The target is a DUF1064 domain-containing protein from Loigolactobacillus.

Target sequence: MNNSPTALNKHGRKVLIDGYKFDSQKEANFYVRFVKDSGAEFEVHPKFEIMKSFMTNCGKKIAHMVYTPDIVIYDSAGQMLHVFDIKNGFTPYAIDSAAKLRFKLFTKQYGRFVEIVVVRTHDFKTSAYLFESLKNIHVHKSINY

Starting minibinder, 64 residues: NDISSEEEDELEELMFQLYKKDPDEYKKVASYMEGGYTLPDENGKLREMTFEEVKAYLERKLAQ

Predicted structure:
Amino acid sequence: MNNSPTALNKHGRKVLIDGYKFDSQKEANFYVRFVKDSGAEFEVHPKFEIMKSFMTNCGKKIAHMVYTPDIVIYDSAGQMLHVFDIKNGFTPYAIDSAAKLRFKLFTKQYGRFVEIVVVRTHDFKTSAYLFESLKNIHVHKSINY
Amino acid sequence: NDISSEEEDELEELMFQLYKKDPDEYKKVASYMEGGYTLPDENGKLREMTFEEVKAYLERKLAQ
């Protein structure tokens, strides 16, 4: 559990809970605090194709693109309710250029906005990534909204 | 350490001020706090901090 602050691995420390390999402690905290016992249907790290591979006129293949949100919540009919991507904050550094592109392509193809999540002790904040802005911040005590 | 939502709001405001003043220091502090309210002690070792200790740490960084 307690790693030295100077210890590094390829992607930081993975957090293993309930058979899931979370990419960060914040992601794991969100799962434990708000998702695990919510009663909702969910997936951890589901993969969504957002651009098919194709051949160019010069004969080079462009590989497909995939977006993997951290957690997706589904309703009882199997429709996506929330597509969560956990970040440390709502600053411009929270979302890099590649992530912004993937969010747009995901929304275009699946009709759902990605919700950026900042995980807190007793609640969490979200902002839907729409109009390329993180300004509409909402506070929640549960994923049931 | 049980921290209230109001206290978390205050720390978030201080972090945003740090981001505006010194983005490199912001990234370092955010990295320390990736898993919770942990910051380096006097020996450089990460330990869990109370709200008041985190607030004081951020205020010192903002004063530099």
């Amino acid at each position: 559990m307690n790693n030295s602050p100077t210890a590094l691995n390829k992607h930081g420390r993975k957090v293993l809970i309930d058979g899931y390999k979370f990419d960060s402690q914040k992601e794991a905290n969100f799962y434990v605090r708000f998702v695990k016992d919510s009663g909702a249907e969910f997936e951890v790290h589901p993969k969504f194709e957002i651009m098919k591979s194709f051949m160019t006129n010069c004969g080079k293949k462009i590989a497909h693109m995939v977006y993997t949100p951290d957690i997706v919540i589904y309703d009882s009919a199997g429709q996506m309710l929330h597509v969560f991507d956990i970040k440390n904050g709502f600053t411009p550094y929270a979302i890099d250029s590649a992530a912004k592109l993937r969010f747009k392509l995901f929304t275009k193809q699946y009709g759902r906005f990605v919700e950026i999540v900042v995980v807190r002790t007793h609640d969490f904040k979200t902002s839907a990534y729409l109009f390329e802005s993180l300004k509409n911040i909402h506070v929640h005590k549960s994923i049931n909204y | 350490n049980d921290i209230s939502s109001e206290e978390e709001d205050e720390l978030e405001e201080l972090m945003f001020q740090l981001y505006k003043k010194d983005p490199d220091e912001y990234k370092k502090v955010a990295s320390y706090m990736e898993g919770g309210y942990t910051l380096p002690d006097e020996n450089g070792k990460l330990r869990e901090m109370t709200f008041e200790e985190v607030k004081a740490y951020l205020e010192r960084k903002l004063a530099q």

All structures and binding outcomes here are computational predictions, and none has been measured.

Round 1 tries Glu8→Val + Ala30→Lys, and the result is a far poorer predicted binder than the starting design. Glu8, in the binder's first helix, forms a salt bridge with target Arg120, hydrogen bonds to Thr121 and its backbone, and packs against both. Ala30, in the second helix, only grazes target Asn88. The variant cannot be placed reliably on the target. Valine lacks the charge and polar atoms that glutamate uses here, a plausible cause, though Lys30 may contribute.

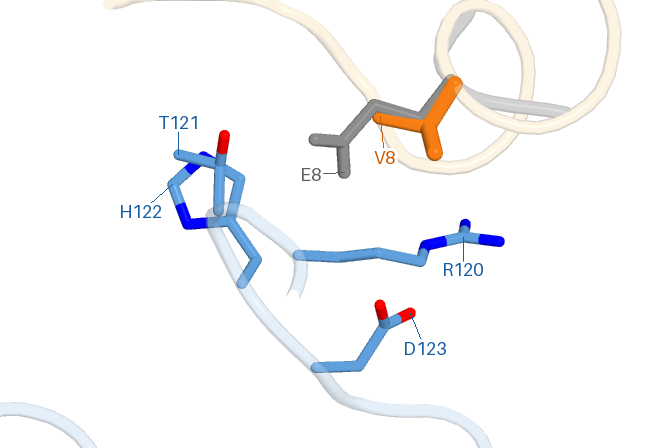
Glu8→Val overlaid on the earlier pose near target Arg120, Thr121, His122 and Asp123, with the old side chain gray, the new one orange and target residues blue. These views use one predicted model apiece and draw its polar contacts as dashes; the description keeps to bonds found in a majority of the models.

Round 2 makes the single substitution Glu12→Ala, which comes out far behind in the prediction. One helical turn beyond Glu8, binder Glu12 lies against target Arg120 and forms salt bridges with both it and Lys125. With alanine, no dependable binding mode emerges. Since nothing else changes, this side chain clearly matters to the model, probably because it pairs with two positive charges at once.

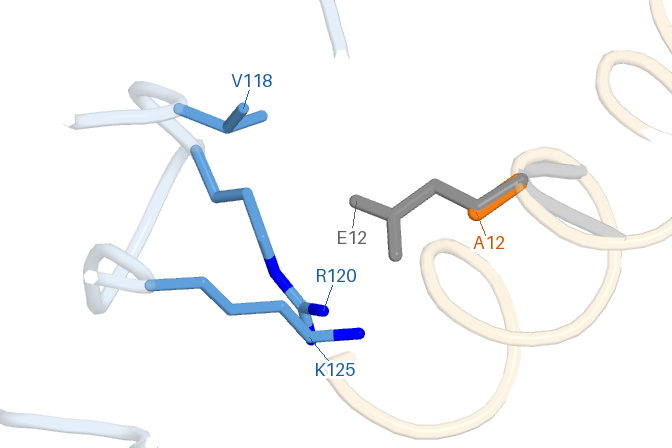
Glu12→Ala overlaid on the earlier pose, with target Val118, Arg120 and Lys125.

In round 3, Glu8→Ile + Glu34→Arg ranks far worse, and the placement is again uncertain. Isoleucine offers more hydrophobic surface than valine but is equally unable to form Glu8's polar bonds. Binder Glu34 sits in a loop that skims target Ser24, Gln25, Lys26 and Asn88, so arginine there could bring a positive charge near Lys26. Either substitution could be responsible.

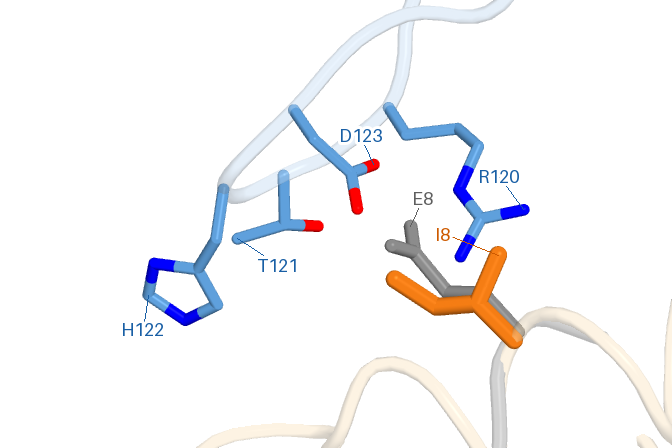
Glu8→Ile overlaid on the earlier pose beside target Arg120, Thr121, His122 and Asp123.

Round 4 tests Lys45→Glu and yields a better predicted binder. Position 45, on the binder's second strand, makes no lasting contact with the target as either residue. Elsewhere, binder Ile3 loses its packing against target Thr121, as does binder Pro23 against target Tyr93, so the contacts do not explain the gain. A more negative binder may suit a target rich in lysine and arginine. This design becomes the current lead, and Glu45 is carried forward.

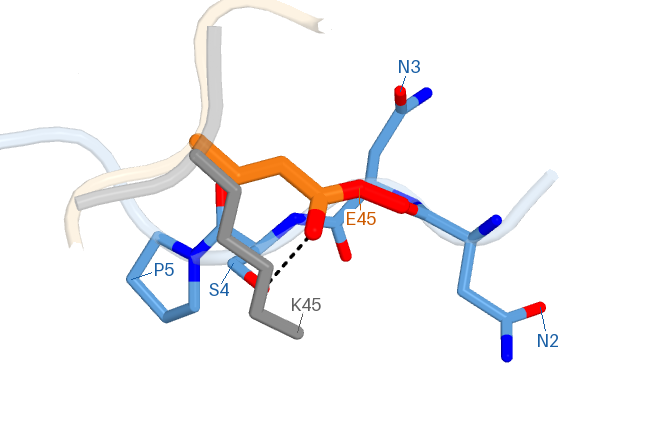
Lys45→Glu, with target Asn2, Asn3, Ser4 and Pro5.

Round 5 brings Glu53→Gln, which ranks about level with the current lead. Neither side chain engages the target from this spot in the binder's third helix. Binder Ile3 regains its contact with target Thr121, to no evident benefit. Not every negative charge appears to count, and Glu53 stays.

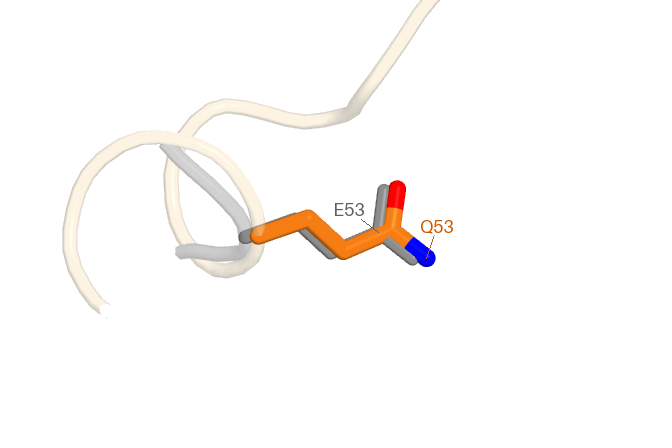
Glu53→Gln, with no target residue near enough to draw.

With Glu8→Asp + Glu34→Leu, round 6 falls far behind in the prediction. Binder Asp8 keeps the salt bridge and packing with target Arg120, but loses every contact with Thr121 and remains near the like-charged Asp123. Aspartate is one carbon shorter than glutamate, which suggests that reach matters as well as charge. Leu34 merely brushes target His11, where Glu34 packs in the current lead, and binder Glu12 stops packing against target Arg120. New contacts from binder Pro23 and Tyr26 to target Tyr93 and Thr91 do not compensate. The two substitutions cannot be judged separately.

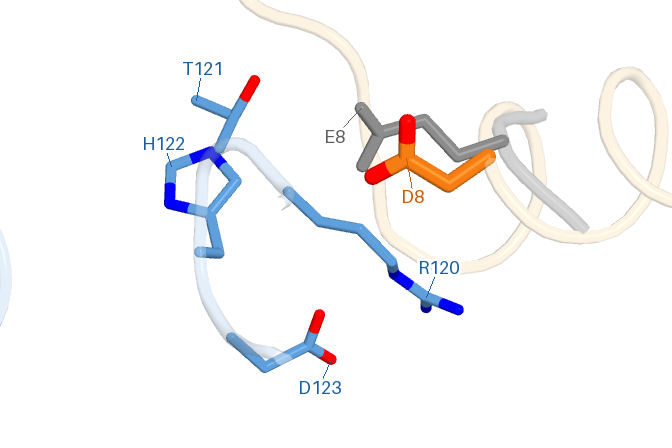
Glu8→Asp beside target Arg120, Thr121, His122 and Asp123.

Round 7 combines Lys27→Asn + Glu45→Leu, and the ranking is essentially unchanged. In the binder's second helix, Lys27 rests against target Tyr93, a contact the shorter asparagine gives up. Leu45 is as detached from the target as Glu45, while binder Ile3 and Glu34 pick up packing against target Thr121 and Ser24. Unless opposing effects cancel, round 4 may owe more to removing lysine than to adding an acid. Neither substitution is kept.

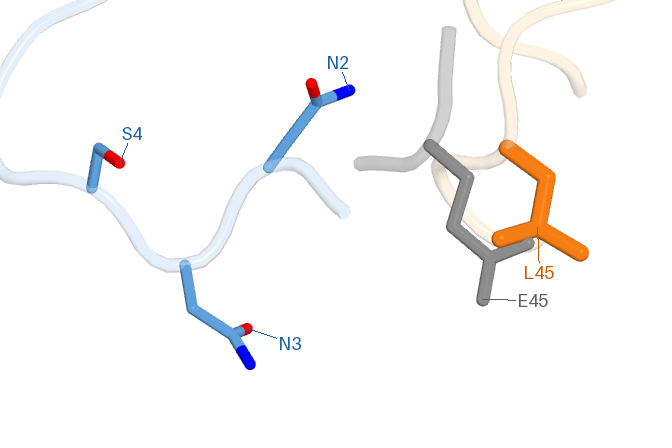
Glu45→Leu, with target Asn2, Asn3 and Ser4.

Round 8 changes only Glu8→Phe, giving a far poorer predicted binder with no trustworthy position on the target. This time the loss belongs to binder position 8 alone. An aromatic ring can stack against arginine, but it cannot reproduce the salt bridge to target Arg120 or the hydrogen bonds to Thr121, and its bulk may fit badly in this polar pocket.

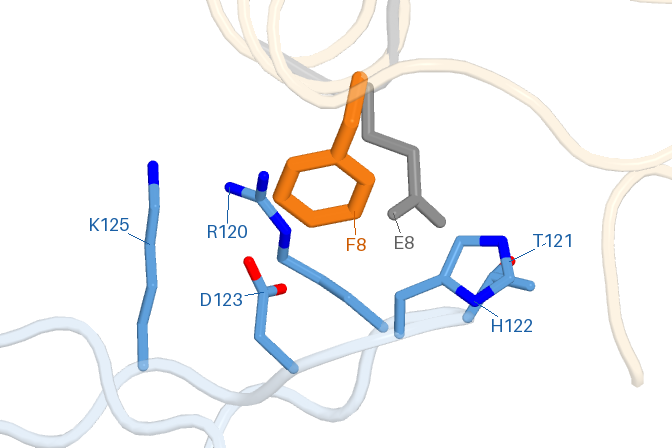
Glu8→Phe overlaid on the earlier pose among target Arg120, Thr121, His122, Asp123 and Lys125.

Ser5→Asp + Glu45→Pro, in round 9, ranks far lower, and the model does not settle on a complex. At the start of the binder's first helix, Ser5 hydrogen bonds to target Asp123 and makes a backbone hydrogen bond with Arg120. Aspartate would replace a hydroxyl donor with a negative charge facing another negative charge. Proline, which lacks a backbone NH, could also disturb the binder's strand, so there are two plausible causes.

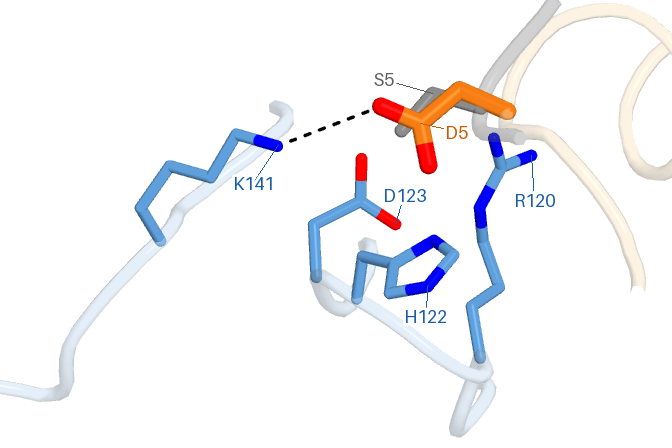
Ser5→Asp, with target Arg120, His122, Asp123 and Lys141.

Round 10 pairs Glu8→Gln + Glu45→Lys and comes out far behind in the prediction, without a credible binding mode. Glutamine has glutamate's length and can hydrogen bond, but cannot form a salt bridge with target Arg120. Lys45 undoes round 4, so some loss is expected. Yet the starting design has Lys45 and still adopts a defined pose, which points to the missing charge at binder position 8 as the larger problem.

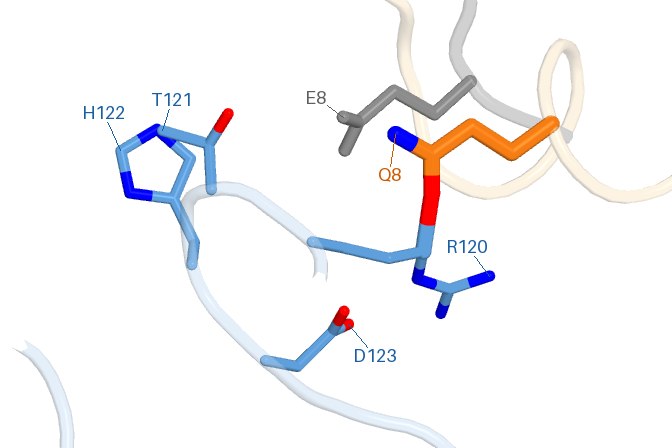
Glu8→Gln beside target Arg120, Thr121, His122 and Asp123.

Round 11 tries Asn1→Gln and ends in a near tie with the current lead. The binder's first residue has no persistent target contact before or after, so a slightly longer amide has little to act on. Asn1 remains.

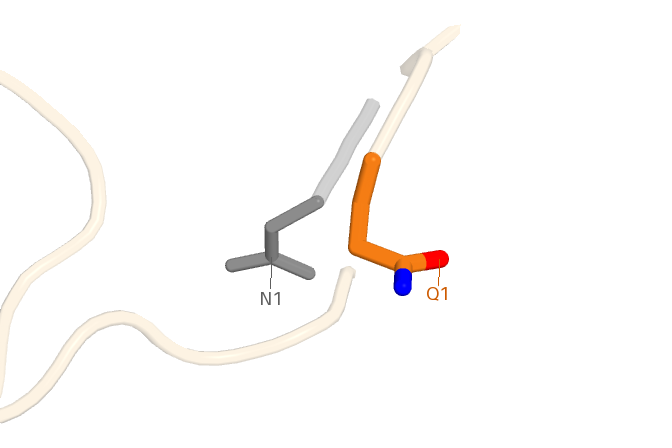
Asn1→Gln, with no target residue close enough to show.

In round 12, Lys27→Asn + Glu34→Lys makes a poorer predicted binder. Here binder Asn27 retains the packing against target Tyr93. Position 34 trades target His11 for Asn88, and binder Met33 gains a backbone hydrogen bond with target Lys26. Asn27 appears without an overall penalty in round 7, so suspicion leans toward Lys34, perhaps for its positive charge near target Lys26, but it is not tested alone.

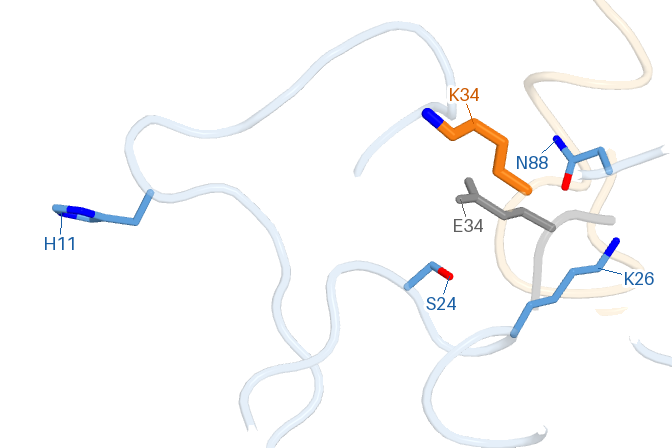
Glu34→Lys, with target His11, Ser24, Lys26 and Asn88.

Round 13 introduces Phe16→Lys + Ala30→Leu, which comes out ahead in the prediction. Position 16, in the binder's first helix, has no stable target contact either way. At position 30, where alanine hardly reaches target Asn88, leucine packs against Asn88, Tyr93 and Ala94. The binder also shifts, gaining hydrogen bonds from its Tyr26 to target Thr91 and from its Met33 backbone to target Lys26. A larger hydrophobic side chain filling spare room is a reasonable explanation, although Lys16 could help indirectly. Both substitutions pass into the new current lead.

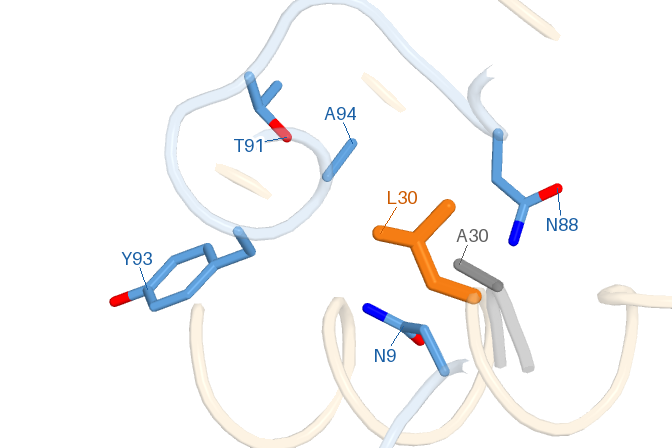
Ala30→Leu among target Asn9, Asn88, Thr91, Tyr93 and Ala94.

Round 14 applies Tyr19→Val + Val54→Ile, and the design ranks higher. Binder Tyr19, in the first helix, packs against target Thr91 and Tyr93, whereas valine touches only Tyr93. Position 54, in the third helix, stays away from the target. The contacts offer no clear reason for the gain, though they show that a large ring is dispensable at position 19 in this combination. The current lead now takes on both Val19 and Ile54.

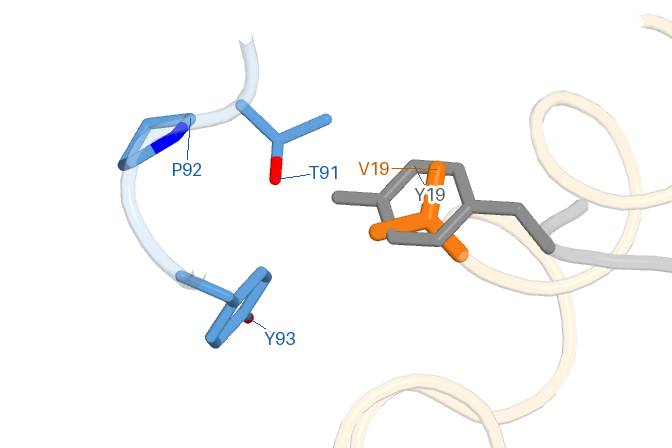
Tyr19→Val beside target Thr91, Pro92 and Tyr93.

Round 15 tests Asp9→His on its own, and it ranks far worse. Like Glu12 on the same helix, binder Asp9 forms salt bridges with target Arg120 and Lys125. Histidine is bulkier and mostly neutral, so it cannot supply that charge pairing, and the predicted placement becomes unreliable. The neighboring acids apparently cannot cover for it.

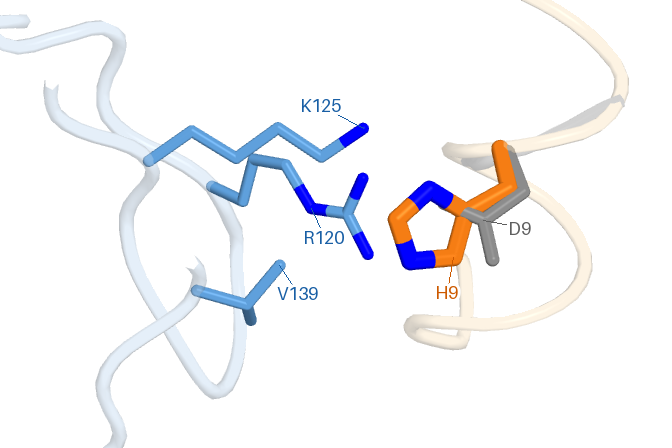
Asp9→His overlaid on the earlier pose, with target Arg120, Lys125 and Val139.

Glu8→Lys follows in round 16 and produces a far poorer predicted binder, with no convincing complex. Binder Glu8 sits near target Asp123, so a positive charge might seem attractive. But lysine would also face Arg120 and give up the carboxylate that hydrogen bonds with Thr121. Those interactions seem to outweigh any relief from separating the two acids.

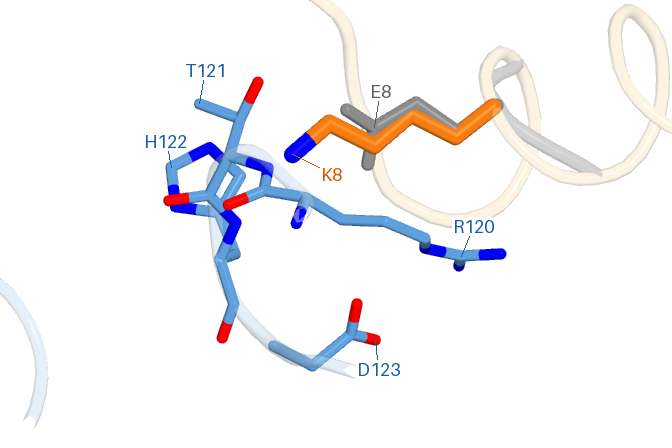
Glu8→Lys overlaid on the earlier pose near target Arg120, Thr121, His122 and Asp123.

Round 17 makes Asp2→Glu + Leu30→Ala and lands far behind in the prediction. Near the binder's N-terminus, Asp2 hydrogen bonds to target His122, while the longer Glu2 instead packs against Thr121 and His122. Ala30 gives up leucine's packing against target Asn88, Tyr93 and Ala94, and binder Tyr26 also loses touch with Tyr93. A new backbone hydrogen bond from binder Ile3 to target His122 and packing of binder Val19 against target Thr91 do not make up the difference. This agrees with round 13 on the value of Leu30, though Glu2 may share the responsibility.

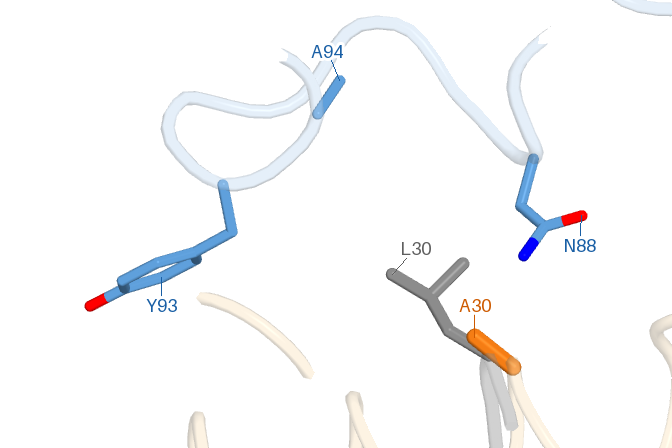
Leu30→Ala, with target Asn88, Tyr93 and Ala94.

In round 18, Ser5→Asp + Thr50→Asn ranks far lower and leaves the binder's position uncertain. Binder Thr50 lies in a loop with no regular target contact, whereas Ser5 hydrogen bonds to target Arg120 and Asp123. Asp5 has now accompanied a large loss with two different partners, which strengthens the inference that an acid facing Asp123 is unfavorable here.

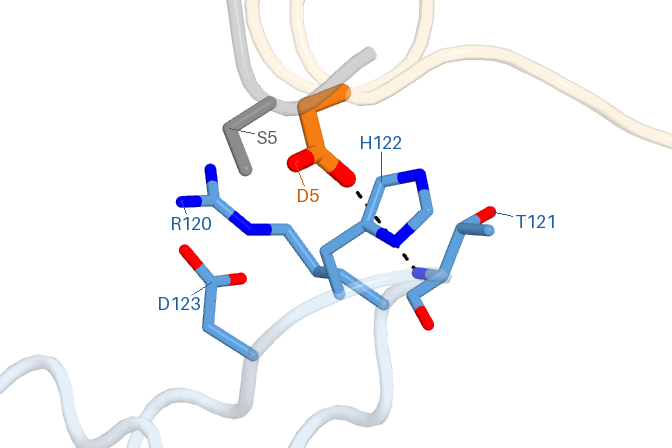
Ser5→Asp beside target Arg120, Thr121, His122 and Asp123.

The best design overall comes from round 14 and carries Phe16→Lys + Tyr19→Val + Ala30→Leu + Lys45→Glu + Val54→Ile. It is a far better predicted binder than the starting design, and its interface is modelled with confidence.

Final sequence: NDISSEEEDELEELMKQLVKKDPDEYKKVLSYMEGGYTLPDENGELREMTFEEIKAYLERKLAQ

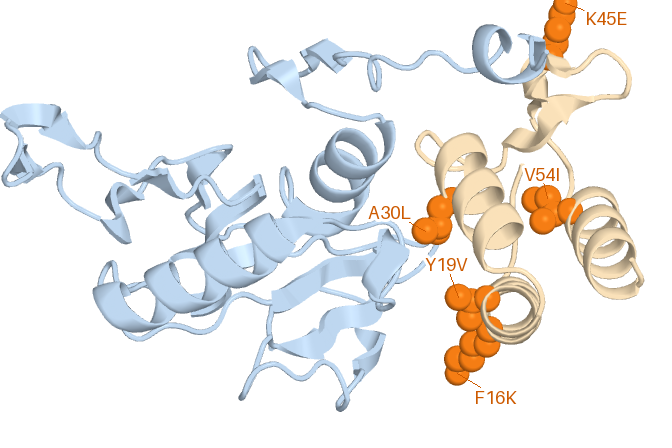
The final complex, with the target pale blue, the binder pale orange and the side chains that differ from the start as orange spheres.

Against this target, the predictions favor a binder that serves two patches. The first, around target Arg120 and Lys125, calls for acids at binder positions 8, 9 and 12. Position 8 appears to need both the charge and the reach of glutamate, to pair with Arg120 while hydrogen bonding to Thr121. Beside these acids, the favored design keeps the small, neutral Ser5 for target Asp123 and Asp2 for target His122.

The second patch, centered on target Tyr93, favors packing. Binder Val19, Pro23, Tyr26, Lys27 and Leu30 gather around that ring, with leucine also reaching target Asn88 and Ala94. Binder Tyr26 adds a hydrogen bond to target Thr91, and the backbone of binder Met33 adds one to target Lys26.

The predictions argue most strongly against replacing any of the three central acids. With less certainty, because these substitutions come in pairs, they also disfavor an acid at binder position 5, shrinking Leu30 and a positive charge at position 34. Away from the main contacts, they prefer glutamate to lysine at position 45 and are indifferent to the conservative changes tried at positions 1 and 53.